Client: The target is Luciferase domain-containing protein.

Target sequence: MSVLNAQNQITAAVLSWEGASAVPHRFGGTEYRLGQRELGHIHGDHLVDIPFPSKVRAEIVAAGEAAPHHILPESGWVSFYLREASDIPRAIALLERSYHIALQQRRRRSSAESGS

Starting minibinder: MSEEEDEEEGVRILKKIIKEVVEEVRKVTKDPKEQEKLAKKIMRKKAKKYRKRFNISPSDFSDAFFYVLDKLKKQ

The two are predicted to dock like this:
């Protein structure tokens, strides 16, 4: 099951975020990054894998917004399947959450050095 | 030690896993739906075994899994 042109639309949205990039991966797929930190990973037009802190992942899974990672369900990653067109903005929202968490962690690291 | 050497070892392990999963699945069934189900089961087992030992990310195992499915479709 997949959604036509989902990868292109999702990639365009990610690339509109300051500092975000998209890199082709060795065995297929596209990796989204903020610097060297992975924001998520898309596989064709049918699946997005996204890392989250464990508490956030638990909230997302409990809310039914995504599933545990399809290969490593005990990891901090979720898997989001693209089955219909309305899933595109849902995938973008999950990736944007990963992006803002990455930005917050970057800011906290900088503040911790100066303020403790 | 070096990130370049670790990444090359991870790639070698993923290629080995892909080959093993394809071979194991083909020995058991030719039905495409059963092949996908079995490939996922085997991949999950191998991913648990190799993830931390070789610092391979969940996204790499996802890519490997879809590569396995593509190879199974051709035979």
């Amino acid at each position: 099951m997949s959604v036509l042109n989902a990868q292109n639309q999702i990639t365009a949205a990610v690339l509109s975020w300051e500092g975000a990039s998209a890199v082709p991966h060795r065995f297929g797929g596209t990796e989204y990054r903020l610097g060297q930190r992975e924001l998520g990973h898309i596989h064709g037009d049918h699946l997005v894998d996204i890392p989250f802190p464990s508490k956030v992942r638990a909230e997302i899974v409990a809310a039914g917004e995504a599933a545990p990672h399809h290969i490593l369900p005990e990891s901090g990653w979720v898997s989001f399947y693209l089955r219909e067109a309305s899933d595109i903005p849902r995938a973008i929202a999950l990736l944007e959450r990963s992006y803002h968490i990455a930005l917050q962690q970057r800011r906290r690291r900088s503040s911790a050095e100066s303020g403790s | 030690m070096s990130e370049e050497e670790d990444e090359e070892e991870g790639v070698r392990i993923l290629k080995k896993i892909i080959k093993e999963v394809v071979e194991e699945v083909r020995k058991v069934t030719k039905d495409p739906k059963e092949q996908e189900k079995l490939a996922k089961k085997i991949m999950r087992k191998k991913a648990k075994k190799y993830r931390k030992r070789f610092n391979i990310s969940p996204s790499d195992f996802s890519d490997a899994f879809f590569y396995v499915l593509d190879k199974l479709k051709k035979q």

Consultant: All the structures and binding changes here come from a computer model assessing predicted interfaces, and none is measured.

Client: What does R44H/D60E do to the binder?

Consultant: Predicted affinity is essentially unchanged, so the starting design remains the parent sequence. In helix 2, His44 hydrogen-bonds to the backbone of target Ile71 instead of His70, and rests against Pro73 instead of Ile71. In helix 3, Glu60 touches target His25 but lacks the hydrogen bond Asp60 makes.

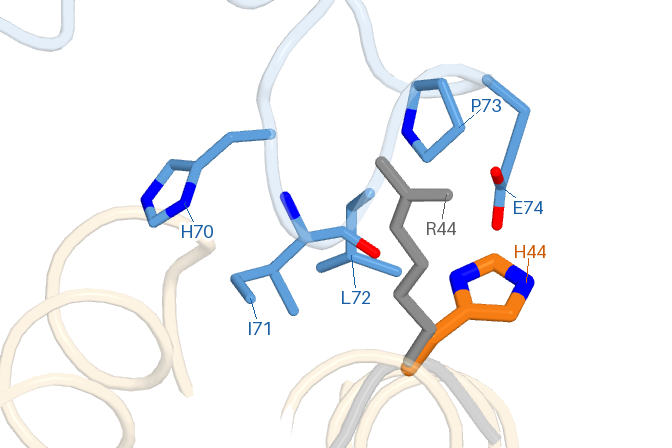
R44H beside target His70 through Glu74, with the old side chain gray, the new one orange and target residues blue. Only one of the repeated predictions is pictured each time, with dashes for its possible hydrogen bonds; the text counts only contacts that most of the models share.

Client: How about E7T, in helix 1?

Consultant: Predicted affinity falls sharply, and the change is dropped. Binder Glu7 forms a salt bridge with target Arg26, which short, neutral threonine cannot supply. That loss is a plausible cause, though the mutant cannot be placed reliably on the target.

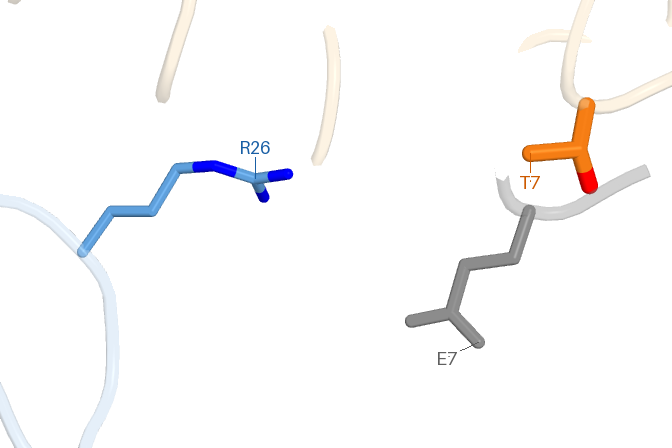
E7T shown with target Arg26.

Client: And E7D/F61L?

Consultant: This pair is computed to be unfavorable and is not kept. Asp7 preserves the salt bridge to target Arg26. In helix 3, Leu61 retains the contact with target Leu72 and adds Ile71, while binder Ala47 loses touch with Leu72. Either change could be responsible.

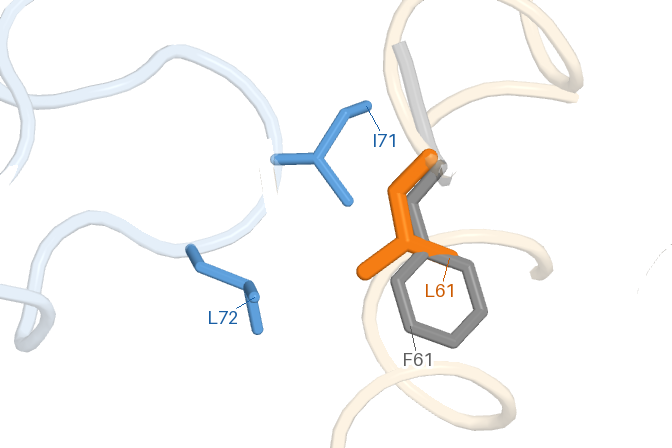
F61L next to target Ile71 and Leu72.

Client: What happens with K15E/R51H?

Consultant: Predicted affinity rises, making this the parent sequence. Position 15 in helix 1 still lies against target Phe27, and position 51 in helix 2 against Leu72, so the contacts offer no clear explanation. Less positive charge near target Arg26 might help, but neither change is tested alone.

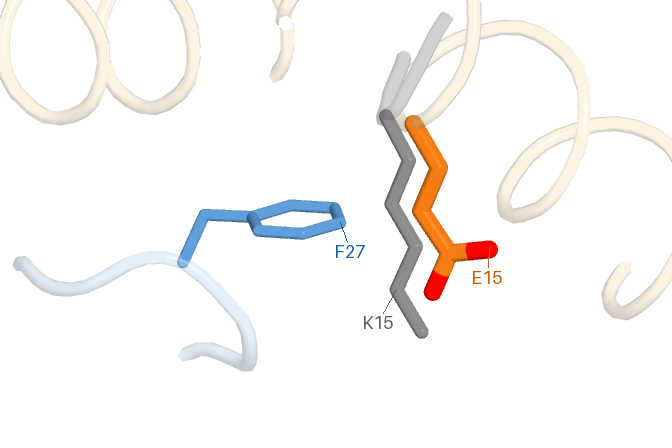
K15E alongside target Phe27.

Client: How does A47V/S62A fare?

Consultant: It is predicted to diminish binding greatly and is discarded, with no trustworthy model of the complex. In the parent sequence, Ser62 in helix 3 hydrogen-bonds to target Asp49, His69 and His70, and alanine lacks its hydroxyl. Valine could also crowd target Leu72, where Ala47 of helix 2 sits.

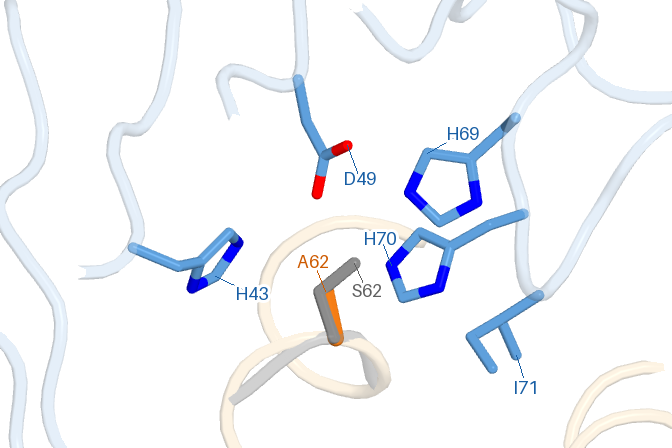
S62A laid onto the earlier design's pose, among target His43, Asp49, His69, His70 and Ile71.

Client: What about K40H, in helix 2?

Consultant: This change is predicted to boost binding and joins the parent sequence. Lys40 simply leans on target His70, whereas His40 also hydrogen-bonds to its backbone and side chain. A histidine ring can both donate and accept hydrogen bonds, which probably suits this spot, even though binder Phe66 loses contact with His70.

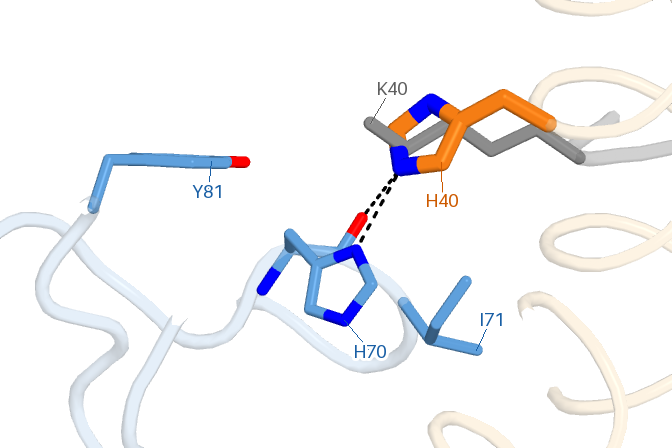
K40H with target His70, Ile71 and Tyr81.

Client: What comes of K45E/D60R/Y67F?

Consultant: The combination is computed to be favorable, and all three changes carry forward. Position 45 in helix 2 has no stable target contact either way. In helix 3, position 60 still only grazes target His25, and Phe67 meets Phe27 as tyrosine does. Elsewhere, binder Ser59 gains a hydrogen bond to target His41, while binder Pro58 and Asp63 lose theirs to His69 and His25. No single change can take the credit.

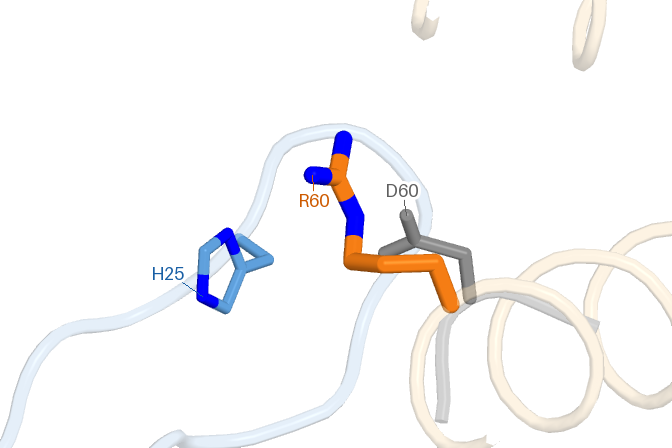
D60R near target His25.

Client: And L14F, in helix 1?

Consultant: Predicted affinity falls steeply, so Leu14 stays. The leucine nestles against target Phe27, and a larger, rigid ring may not fit there. That is an inference, since the mutant's placement is uncertain.

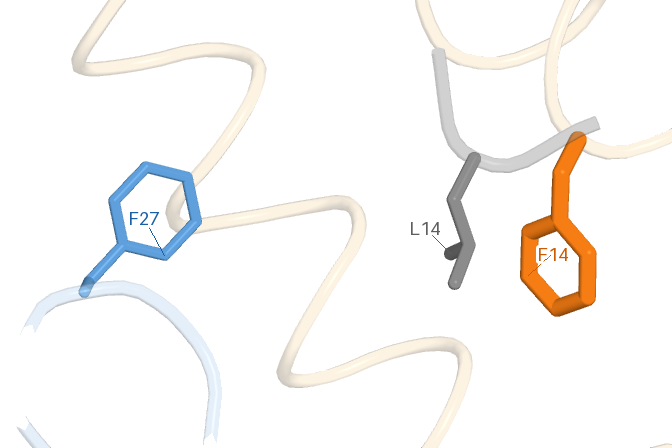
L14F beside target Phe27.

Client: What does E15Y/P58L/F66W give?

Consultant: It is computed to be highly unfavorable and is set aside, without a dependable bound structure. In the parent sequence, Glu15 forms a salt bridge with target Arg26. In helix 3, Pro58 fits against target His69, Leu72 and Trp77, and Phe66 against His43, Leu47 and His70. Each replacement is bulkier, so crowding or the lost charge could be the cause.

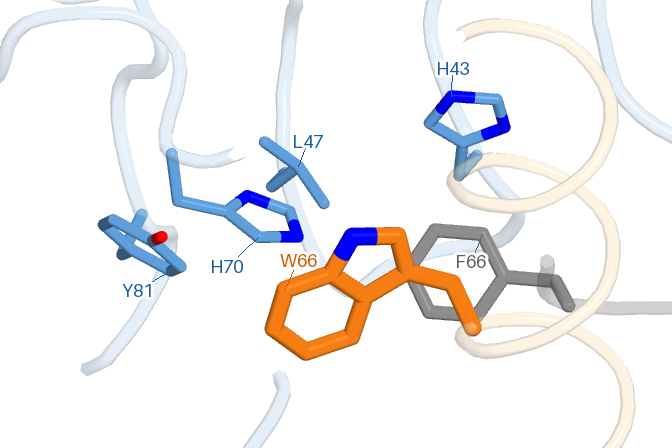
F66W among target His43, Leu47, His70 and Tyr81.

Client: How about L14I/S62Y/F67Y?

Consultant: Predicted affinity falls a long way, and the parent sequence stands. The model finds no convincing arrangement for this mutant. A tyrosine ring may be too large where Ser62 bonds to target Asp49, His69 and His70, although the other two changes, both facing target Phe27, could contribute.

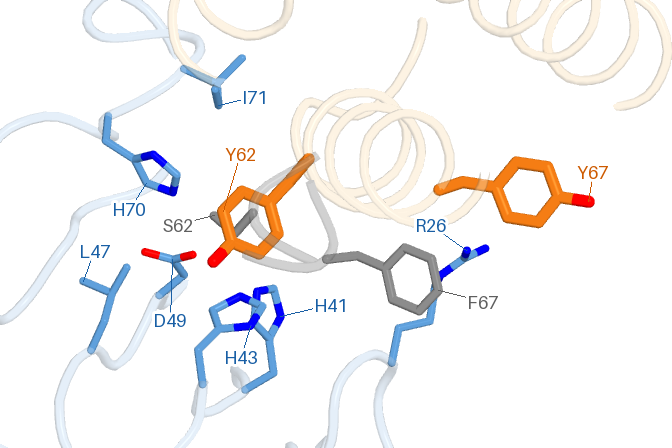
S62Y/F67Y with nearby target residues, including Arg26, His43, Asp49 and His70.

Client: What is the result for E15D/F67Y?

Consultant: The pair is computed to be roughly neutral and is not adopted. Both positions keep touching target Phe27, though the shorter Asp15 loses the salt bridge to Arg26. That bridge therefore seems dispensable, and F67Y alone is unlikely to explain the previous mutant's large loss.

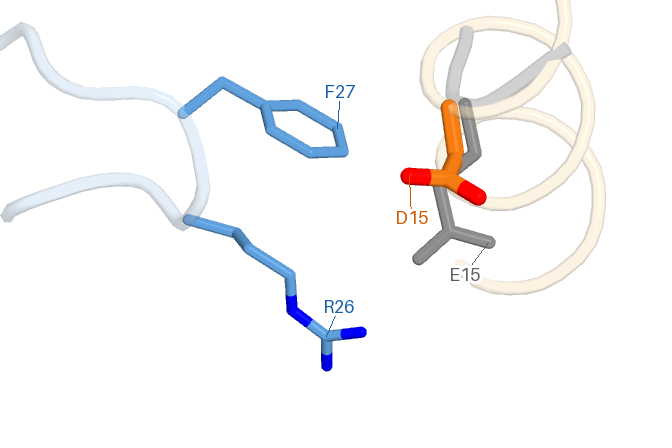
E15D next to target Arg26 and Phe27.

Client: And F66I?

Consultant: Predicted affinity holds about level, and Phe66 is retained. Isoleucine keeps the contact with target His43 but gives up Leu47 and His70. Apparently a fairly large hydrophobic side chain can serve here without being aromatic.

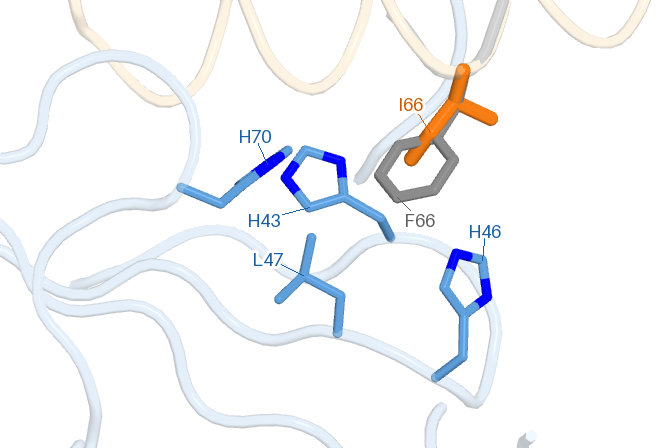
F66I facing target His43, His46, Leu47 and His70.

Client: Where does L14V/K48R land?

Consultant: It makes little difference to predicted binding, so neither change is kept. Val14 still reaches target Phe27. In helix 2, Lys48 only brushes target Leu72, while Arg48 forms a salt bridge with Glu74. Both changes may be harmless, or the new bridge may offset a cost of the smaller valine.

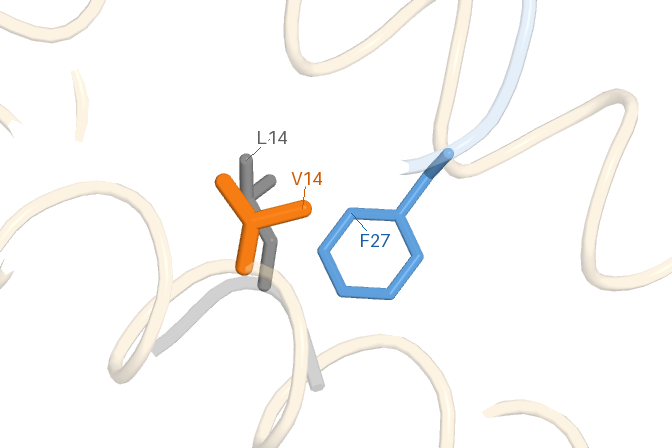
L14V shown with target Phe27.

Client: What does F67L do?

Consultant: It is predicted to diminish binding, so Phe67 remains. Both side chains touch target Phe27, so no lost contact accounts for the result. Perhaps a flat ring, whether phenylalanine or tyrosine, matches the target's ring better than branched leucine does.

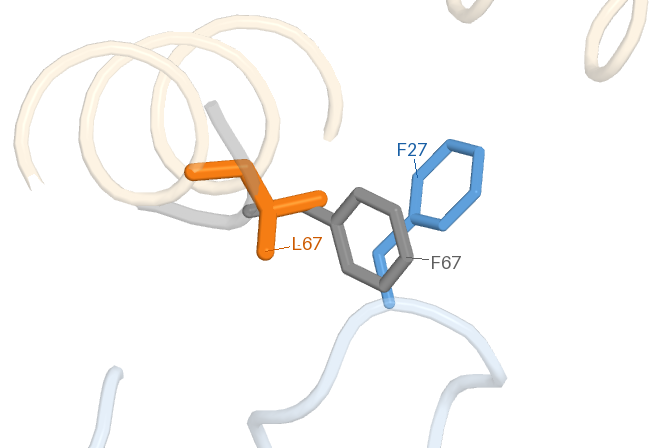
F67L alongside target Phe27.

Client: How does E15L/I18S compare?

Consultant: Predicted affinity falls, and the pair is dropped. Leu15 stays against target Phe27 but cannot form the salt bridge to Arg26. Further along helix 1, small, polar Ser18 loses the hold Ile18 has on Phe27, and binder Val11 loses that contact too. Since the bridge seems dispensable, thinner hydrophobic cover around Phe27 is the likelier cause.

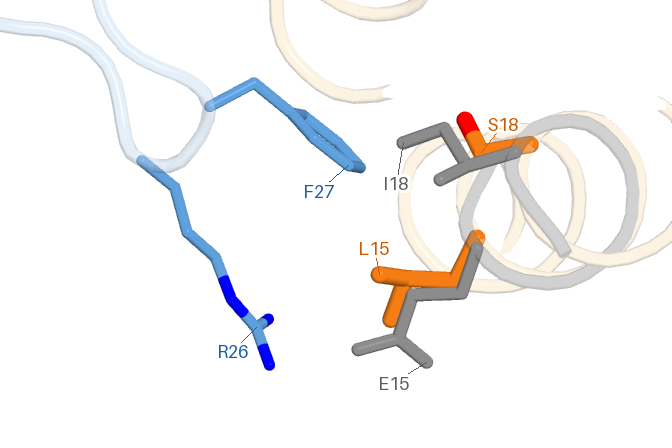
E15L/I18S near target Arg26 and Phe27.

Client: What about R44Q/S57A?

Consultant: Predicted affinity rises, and this mutant becomes the parent sequence. Gln44 keeps the contact with target Ile71 and restores a hydrogen bond to the His70 backbone that Arg44 no longer makes at this stage. Loop position 57 still just skims target Glu38 and Trp77. Meanwhile, binder His40 loses its bond to the His70 side chain, and Glu15 its salt bridge. The glutamine's bond may explain the gain, but the two changes are not tested separately.

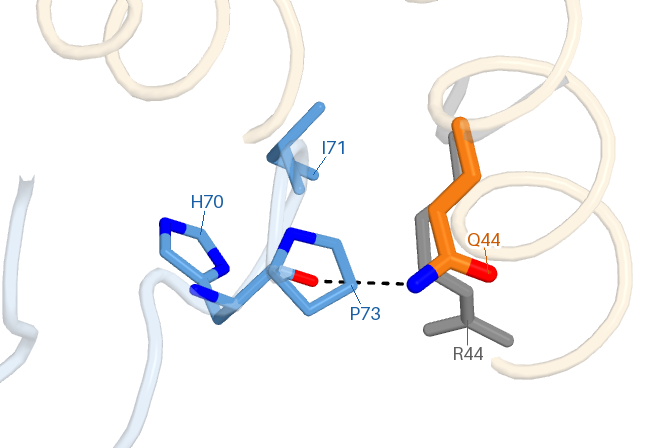
R44Q beside target His70, Ile71 and Pro73.

Client: And K16M, in helix 1?

Consultant: The change is computed to be about neutral and is left out. Neither lysine nor methionine engages the target consistently. The salt bridge from binder Glu15 to target Arg26 returns, with no evident benefit.

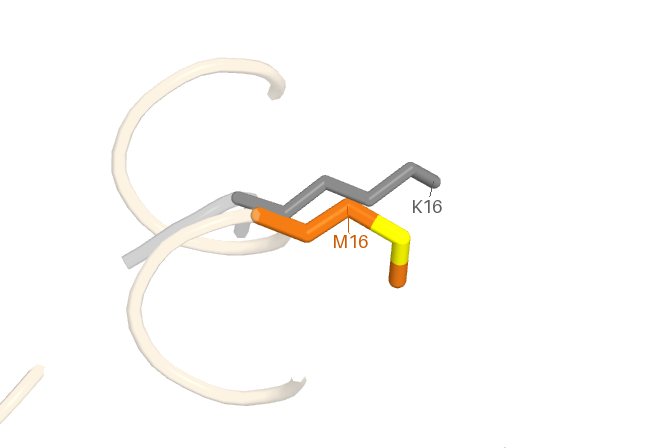
K16M, with no target residue close enough to be drawn.

Client: What happens with E15D/F66V?

Consultant: Together they are predicted to diminish binding, and neither is adopted. Asp15 maintains contact with target Phe27. Phe66 now lies across target His43, His46, Leu47 and His70, whereas Val66 scarcely reaches His46. Binder Arg60 gains bonds to target His25 and Glu31 but approaches the like-charged Arg33. With E15D tolerated in an earlier pair, valine's small size is the main suspect.

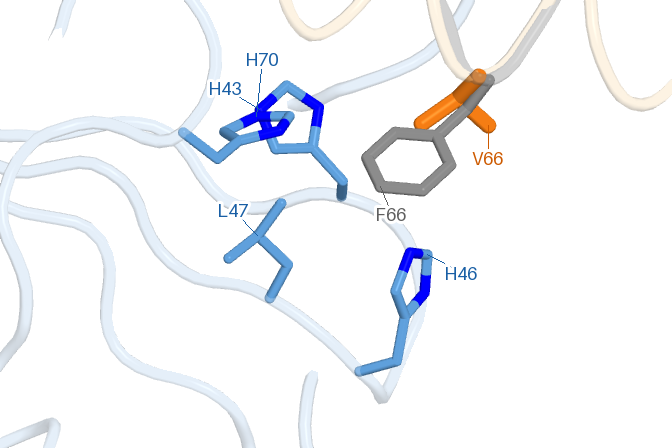
F66V with target His43, His46, Leu47 and His70.

Client: How does L14Y fare?

Consultant: It is computed to be strongly unfavorable, so the parent sequence keeps Leu14 against target Phe27. As with phenylalanine, no reliable complex emerges, which again suggests too little room for an aromatic ring.

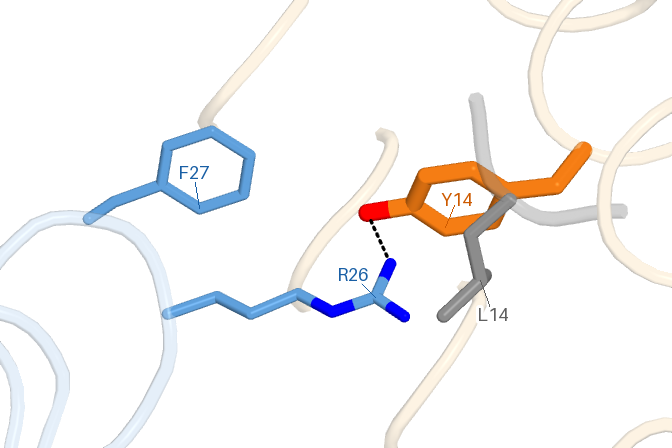
L14Y next to target Arg26 and Phe27.

Client: Which design is best overall?

Consultant: The one carrying K15E/K40H/R44Q/K45E/R51H/S57A/D60R/Y67F. Its predicted affinity is far above that of the start, and its interface is modelled with confidence.

Its sequence: MSEEEDEEEGVRILEKIIKEVVEEVRKVTKDPKEQEKLAHKIMQEKAKKYHKRFNIAPSRFSDAFFFVLDKLKKQ

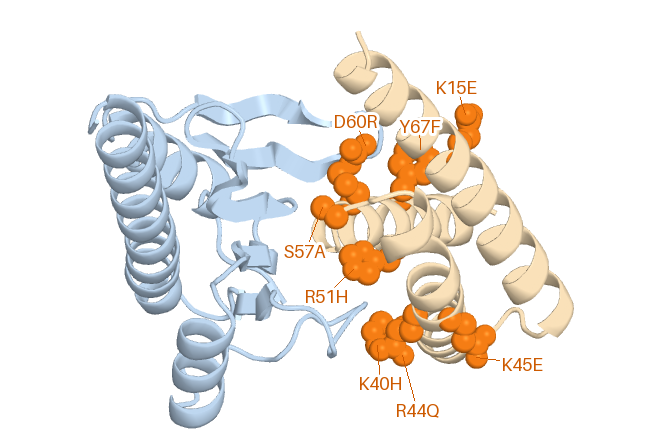
The whole final complex, with the target pale blue, the binder pale orange and side chains that differ from the start as orange spheres.

Client: So what does this target want from a binder?

Consultant: The predictions favor hydrophobic cover around target Phe27, supplied by binder Val11, Leu14, Ile18 and Phe67. Position 14 appears to need a modest aliphatic side chain, and position 67 an aromatic ring. Target Ile71 and Leu72 form a second greasy patch, met by binder Met43, Ala47, His51, Pro58, Phe61 and Phe65. Position 66 suits a sizeable hydrophobic residue, phenylalanine or isoleucine, against target His43.

They also favor compact polar groups facing the target's histidines and acids. Binder Ser62 bonds to target Asp49, His69 and His70, binder Ser59 to Glu38 and His41, and binder Asp63 to His41. From helix 2, His40 and Gln44 bond to the backbone of target His70, with His40 the only gain shown by a single change.

The predictions argue against aromatic rings at 14, leucine at 67 and threonine in place of Glu7, even though that glutamate's salt bridge is absent from the final model. Less directly, because the evidence comes from combined changes, they discourage replacing Ser62, shrinking Ile18 to serine or Phe66 to valine, and adding bulk at 15, 58 and 66 together.